A glycine set within a helix, leaving a gap among larger side chains, is the most distinctive residue of the site considered here on a plasmid stabilization protein from Hyphomicrobiales. Around it lie aliphatic and charged helical residues, with a short stretch of strand to one side. The binder is a 124-residue nanobody, numbered sequentially along its chain rather than by an antibody scheme. All structures are models, and the effects on binding are computed estimates that no experiment has checked.

Target sequence: MIVVLTNEAKADLERIGDFIAADNPRRAETFIAELLDRCLRLAEMPQAYPLIPRYEQSGIRRRPYENYLVFYRVTQTRVEILHILNGAQDYESILFPQS

Starting nanobody sequence: QVQLQESGGGLEQAGDSLRLSCAASGLFVSAFVMGWFRQAPGKEREFVAYINGNGGSTYYTNSVKGRFTISRDNAKNTVYLQMNSLKPEDTAVYYCARAWLIDAAGAVEDVDYWGQGTQVTVSS

Structure prediction before any mutation:
């Protein structure tokens, strides 16, 4: 099973790295590497983490890591990393914008 | 934000060796896949070698296996391509590249930064 990063997830990772790097550039580098590793490891047990409460129909799951949540979806062939966001922000508005 | 700067190119004779360097600046360099591509005049840019950020796994195109070695020095944010037993068909501009992930087939689809290139010329 292949892990794929969306452009949105890539932009999230760059923003997270830039934020940490303002105070600790070395930690930004190691933390981004840790997040990427956690994304790749989702392919091992793709359904290990729960669906988002109240949005279970979306099929989007969340994997916590430190202060961040990795949001992903599982298809037949892929784990799609949709966003990586701070758990304290209003991530539901980002993931489920009013159409 | 990310800049890739190749060096070490030059004129060599067949059978000689040459080492290319790619100095990377910017954050997260050690976390990413780094690689080398090359482009001969009038031809498409082709993959040469990749090195993974996590475990340092390496991948090579068939025409360079056993002759070229990719390595990285994370303390210096530098990627190297050691090119041994050079052949005239190795003549090309060599580009350093950064990518997010390598898929299970070893293909890299997510190159987001390229260097400016360094010329390697191998005479017969």
């Amino acid at each position: 099973m292949i892990v794929v990063l969306t452009n949105e997830a890539k932009a999230d990772l760059e923003r997270i790295g830039d934020f940490i790097a303002a105070d600790n550039p070395r930690r930004a580098e190691t933390f981004i590497a840790e997040l990427l590793d956690r994304c790749l490891r989702l392919a091992e047990m793709p359904q290990a983490y729960p669906l988002i409460p109240r949005y279970e129909q979306s099929g989007i799951r969340r994997r916590p890591y430190e202060n961040y949540l990795v949001f992903y979806r599982v298809t037949q062939t892929r784990v799609e990393i949709l966003h990586i966001l701070n758990g304290a922000q209003d991530y539901e508005s980002i993931l489920f914008p009013q159409s | 934000q990310v800049q890739l700067q190749e060096s070490g190119g030059g004129l060599e004779q067949a059978g000689d060796s040459l080492r290319l360097s790619c100095a990377a600046s910017g954050l997260f360099v050690s976390a990413f896949v780094m690689g080398w591509f090359r482009q001969a005049p009038g031809k498409e840019r082709e993959f040469v070698a990749y090195i993974n950020g996590n475990g340092g796994s390496t991948y090579y195109t068939n025409s360079v296996k056993g002759r070229f070695t990719i390595s990285r020095d994370n303390a210096k944010n530098t990627v190297y391509l050691q090119m041994n037993s050079l052949k005239p068909e190795d003549t090309a501009v060599y580009y350093c590249a950064r990518a997010w992930l390598i898929d299970a087939a070893g293909a890299v689809e997510d190159v987001d930064y390229w260097g400016q290139g360094t010329q390697v010329t191998v005479s017969s």

Each mutant is made from, and compared with, the parent sequence, meaning the best design up to that point. The first parent is the starting nanobody, which cannot be placed on the target with confidence.

S30K, in CDR1, ranks about the same as the parent sequence. The new lysine only grazes target E29. Although their charges are complementary, no salt bridge appears, and the substitution is not retained.

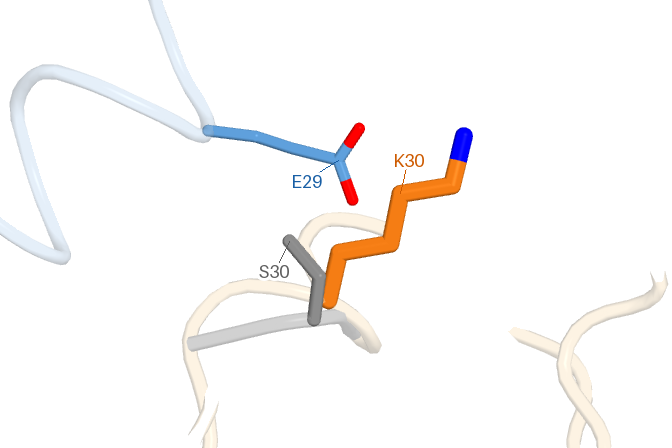
S30K beside target E29, with the old side chain in gray, the new one in orange and target residues in blue, as in all close-ups. The close-ups each come from a single predicted structure, whose polar contacts are dashed; a bond that most other predictions lack is treated as absent in the text.

F28S, also in CDR1, is predicted to bind more weakly. It trades an aromatic ring for a small polar group, but neither mutant nor parent has a reliable binding mode, so contacts cannot account for the difference.

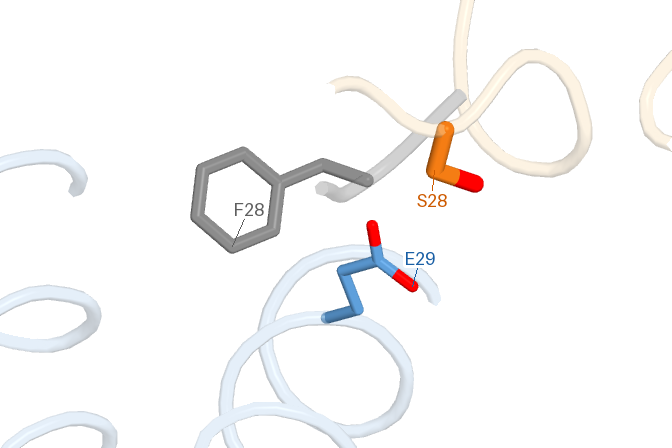
F28S near target E29, with the old binder laid onto the new pose.

For A31R the predicted effect is negative. A long, charged side chain replaces a methyl group in CDR1, and the placement of the nanobody remains uncertain, leaving no contact to interpret.

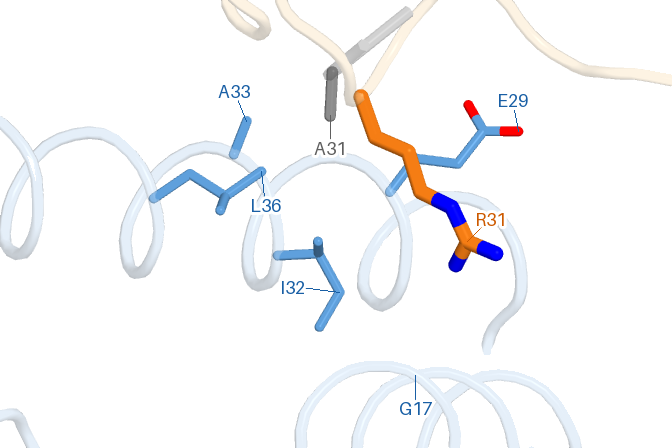
A31R with target G17, E29, I32, A33 and L36.

A31W ranks worse than the parent sequence. A large aromatic group at this position does no more than arginine to define a complex, and the alanine stays.

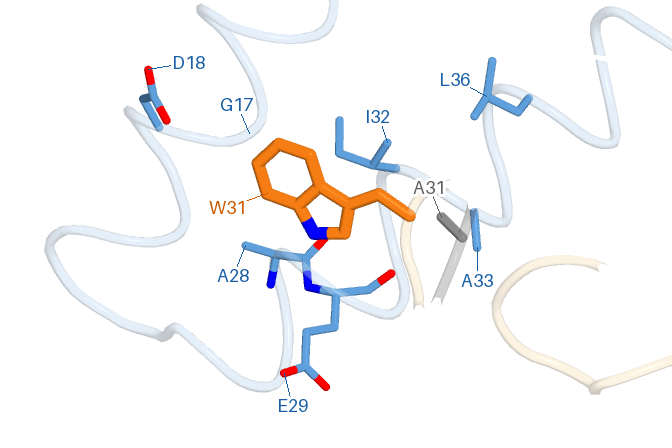
A31W with target residues including G17, E29, I32, A33 and L36.

F28L/L101I, which alters CDR1 and CDR3 together, is predicted to bind more weakly. Both positions remain hydrophobic while changing shape. The docking is still unresolved, and the loss cannot be assigned to either substitution.

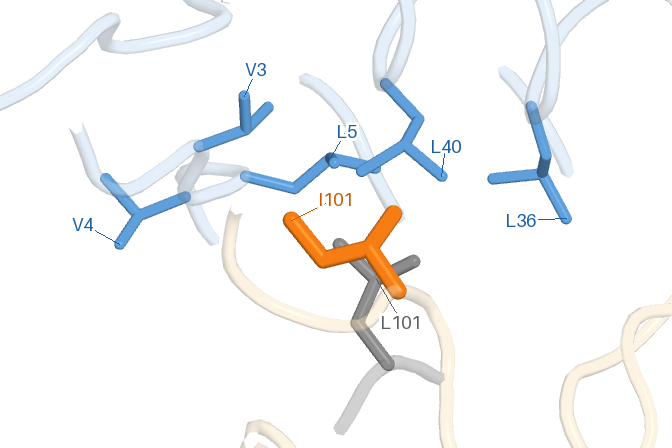
The L101I substitution of F28L/L101I, with target V3, V4, L5, L36 and L40.

N52R/A105R ranks far better and becomes the parent sequence. The nanobody now adopts a well-defined pose, in which R52 of CDR2 rests against target L40 and R105 of CDR3 brushes target I2. Neither arginine shows a salt bridge, and R52 may instead contribute through the hydrocarbon part of its side chain. These modest contacts do not readily explain so large a gain, and the credit belongs to the pair, since neither substitution is examined alone.

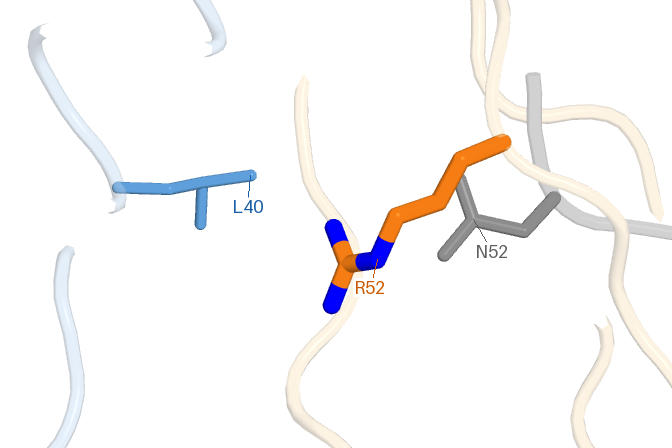
The N52R substitution of N52R/A105R, with target L40.

L101I, made alone in this new background, is predicted to destabilize the complex. The CDR3 leucine sits against target L5, L36 and L40, a hydrophobic patch spanning strand and helix. Isoleucine keeps L5 and L36 but loses L40, and the salt bridge from binder D112 to target K10 also disappears. Branching nearer the backbone probably fits the patch less well and shifts the loop.

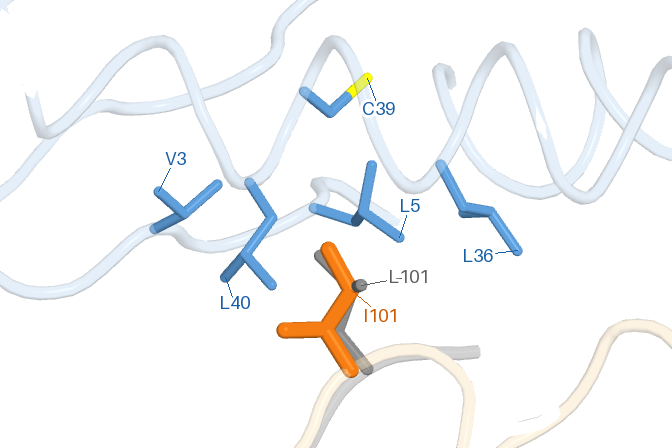
L101I with target V3, L5, L36, C39 and L40.

A31Y has a strongly negative predicted effect. In the parent sequence, the alanine lies against target I32 and A33, whereas with tyrosine the complex is no longer modeled with confidence. CDR1 seems to approach the helix too closely here to admit a ring, which would also be consistent with the earlier arginine and tryptophan results.

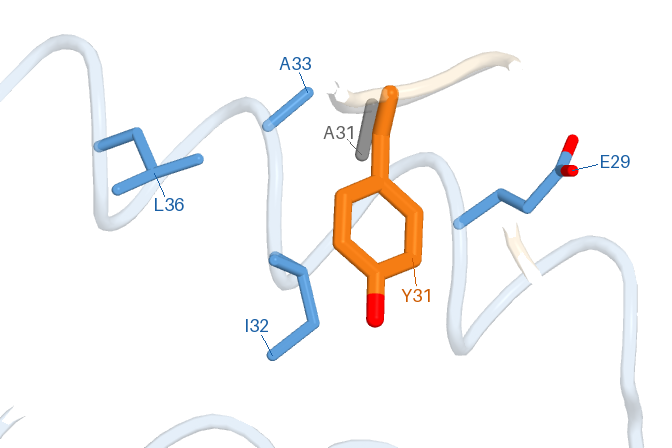
A31Y with target E29, I32, A33 and L36.

V29S, in CDR1, ranks worse. Valine and serine alike make only glancing contact with target E29, but the neighboring binder residue F28 loses its packing against target D18, A28 and E29. The valine may therefore act indirectly, supporting the loop conformation that presents the phenylalanine.

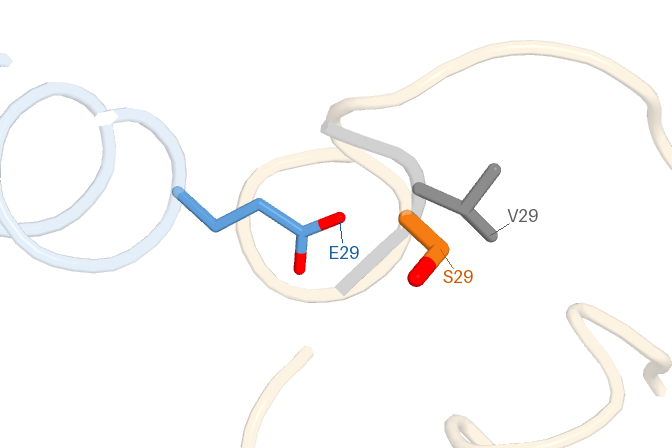
V29S beside target E29.

A31S/N54H is predicted to bind more weakly. Binder S31 forms a hydrogen bond to the backbone of target E29 and keeps the contact with A33, but gives up I32. In CDR2, H54 contacts and hydrogen-bonds to target D37, where the asparagine had lain against A33. Binder F28 also parts from target D18. The new hydrogen bonds apparently fail to repay the lost nonpolar contact, although the two substitutions cannot be judged separately.

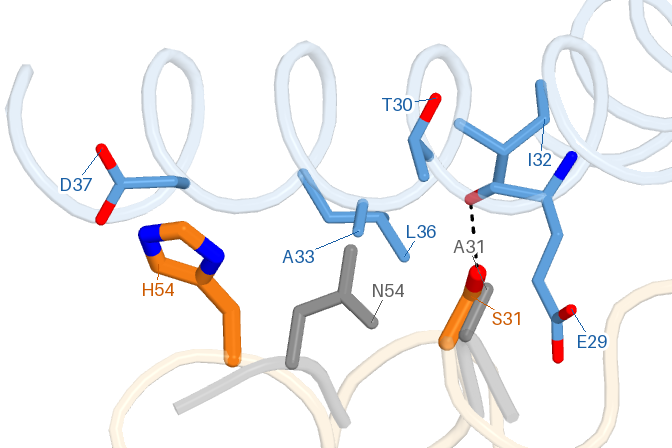
A31S/N54H with target E29, T30, I32, A33, L36 and D37.

N54L is predicted to stabilize the complex and is carried forward into the parent sequence. The asparagine contacts target A33, while leucine covers both A33 and T30. The methyl groups of these two residues offer a small nonpolar surface that plausibly suits leucine better than an amide. Binder F28 again loses target D18, so that particular contact appears dispensable.

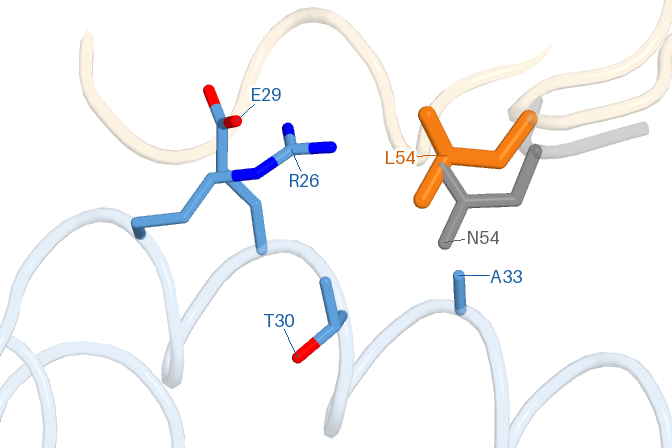
N54L with target R26, E29, T30 and A33.

With L27S the predicted effect is positive, and this substitution also joins the parent sequence. The CDR1 leucine only skims target D18 and A21, and the serine keeps just a faint contact with D18. No new interaction explains the gain. One possibility is that a small polar residue is more comfortable than a poorly buried leucine at the rim of the interface, next to an aspartate.

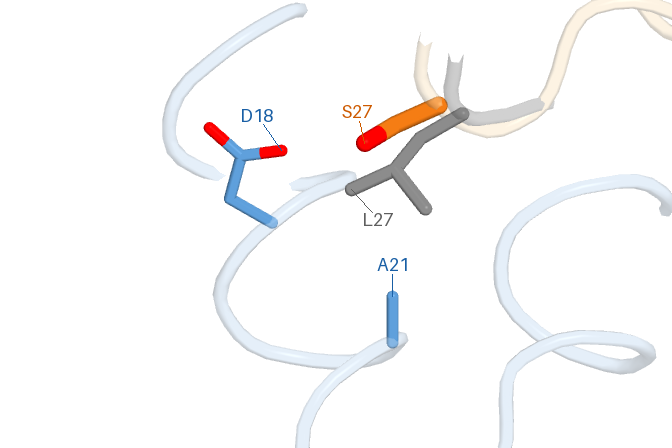
L27S with target D18 and A21.

A31D ranks far worse. The alanine of the current parent nestles against target E29, I32 and A33, and the aspartate leaves the nanobody without a dependable pose. A carboxylate here would probably be partly buried against nonpolar residues and close to the like charge of E29. Together with the other substitutions at this position, this suggests a need for a side chain that is both small and nonpolar.

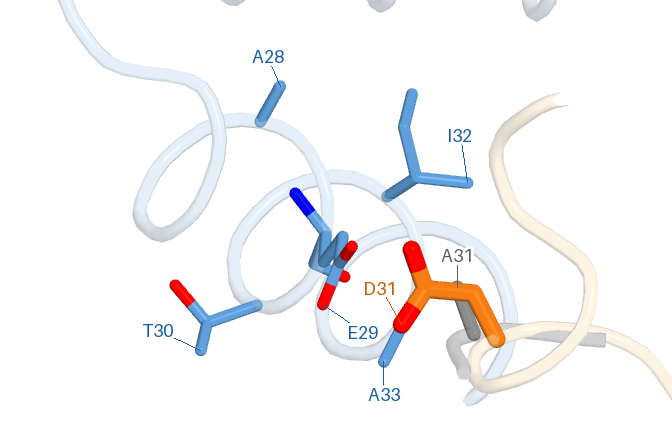
A31D with target A28, E29, T30, I32 and A33.

D112Y, in CDR3, is predicted to bind much more weakly. The aspartate forms a salt bridge with target K10, which a neutral tyrosine cannot reproduce, and the mutant has no well-defined position on the target. The charge pair likely helps to anchor CDR3, though the added bulk of the ring may also play a part.

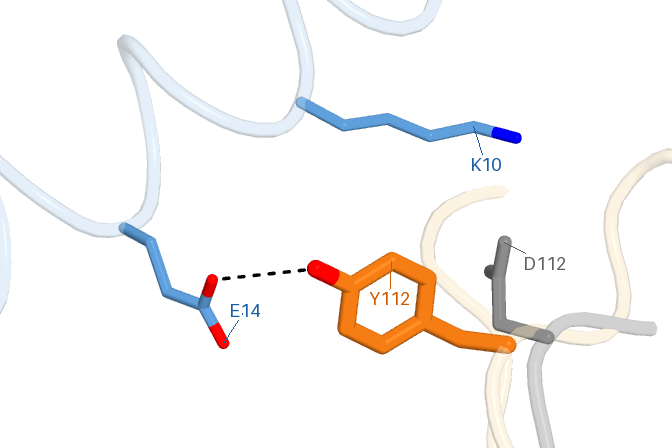
D112Y with target K10 and E14.

F28H is predicted to destabilize the complex severely. The phenylalanine lies against target G17, E29 and I32, using the room that the glycine leaves on the helix surface. With histidine, confidence in the pose is lost. Its smaller, more polar ring is presumably a poor filler for this hollow, a reading compatible with the earlier result for serine.

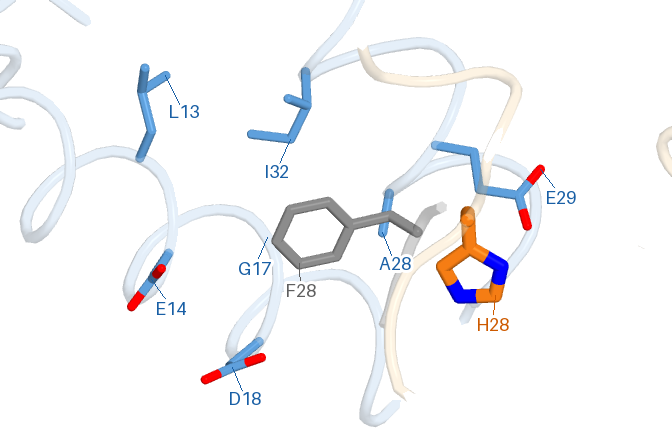
F28H with target residues including L13, G17, E29 and I32.

V29S/D103S ranks far worse than the parent sequence. Binder V29 has no persistent target contact, and its replacement merely brushes target E29, yet binder F28 loses target I32. In CDR3, D103 leans on target I2, which the shorter serine hardly reaches. The disturbance of F28 recalls V29S alone, but that mutant had a different parent, so the share due to D103S is uncertain.

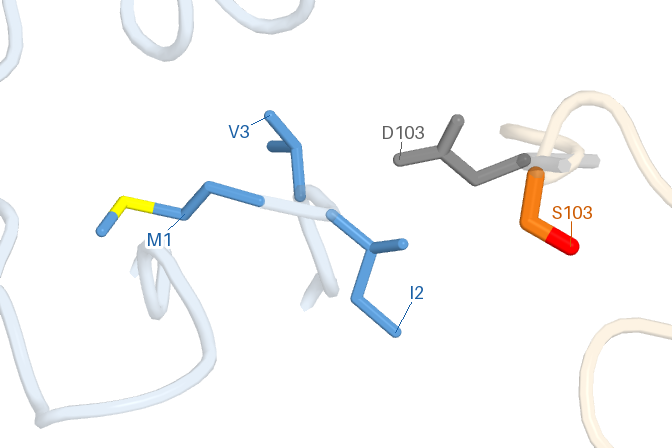
The D103S substitution of V29S/D103S, with target M1, I2 and V3.

The predicted effect of L101P is strongly negative. Of the leucine's contacts with target L5, L36 and L40, proline retains only L36. Binder D103 leaves target I2, and binder D112 loses its salt bridge to target K10 and comes near the like-charged E14. A new salt bridge between binder R98 and target E14 does not compensate. As with isoleucine, poorer filling of the hydrophobic patch seems to reposition CDR3, here perhaps aggravated by the constrained backbone of proline.

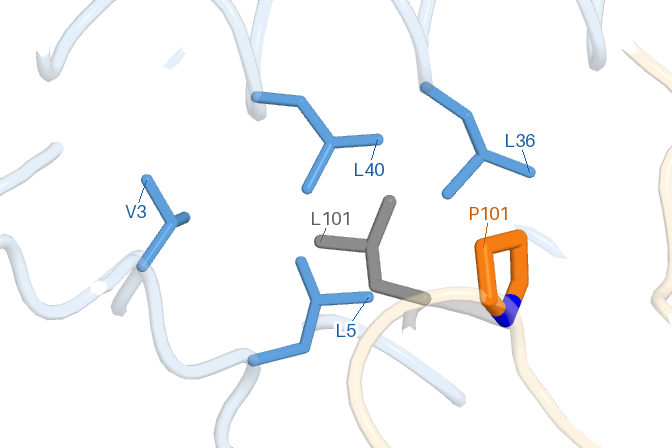
L101P with target V3, L5, L36 and L40.

The best design overall is L27S/N52R/N54L/A105R, which ranks far better than the starting nanobody and has a confidently modeled interface.

Final nanobody sequence: QVQLQESGGGLEQAGDSLRLSCAASGSFVSAFVMGWFRQAPGKEREFVAYIRGLGGSTYYTNSVKGRFTISRDNAKNTVYLQMNSLKPEDTAVYYCARAWLIDARGAVEDVDYWGQGTQVTVSS

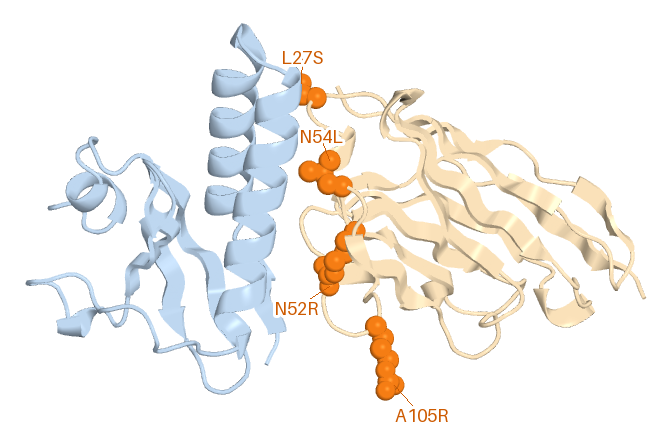
The whole final complex, with the target in pale blue, the binder in pale orange and the side chains that differ from the start as orange spheres.

The predictions favor a binder that covers the hydrophobic surface between the target's strand and helices with CDR3. Binder W100, which is never varied, lies across target L5, K10, L13, E14, I32 and L36. Beside it, position 101 is best served by leucine, which reaches target L5, L36 and L40. An aspartate at binder position 112 pairs with target K10, and binder D103 rests on target I2. In CDR1, the models prefer phenylalanine at 28 over target G17, valine at 29 as its likely support, and alanine at 31 against target I32 and A33. Binder S30 adds a hydrogen bond to target E29, and serine is preferred to leucine at peripheral position 27. In CDR2, leucine at 54 suits target T30 and A33, while R52 contacts target L40 and is supported only as a pair with R105.

The same predictions argue against bulk or charge at binder position 31, a polar residue at 28, serine at 29, isoleucine or proline at 101, and loss of the acidic side chain at 112. In these models, new hydrogen bonds or salt bridges do not rescue a mutant that gives up the close nonpolar fit to the target.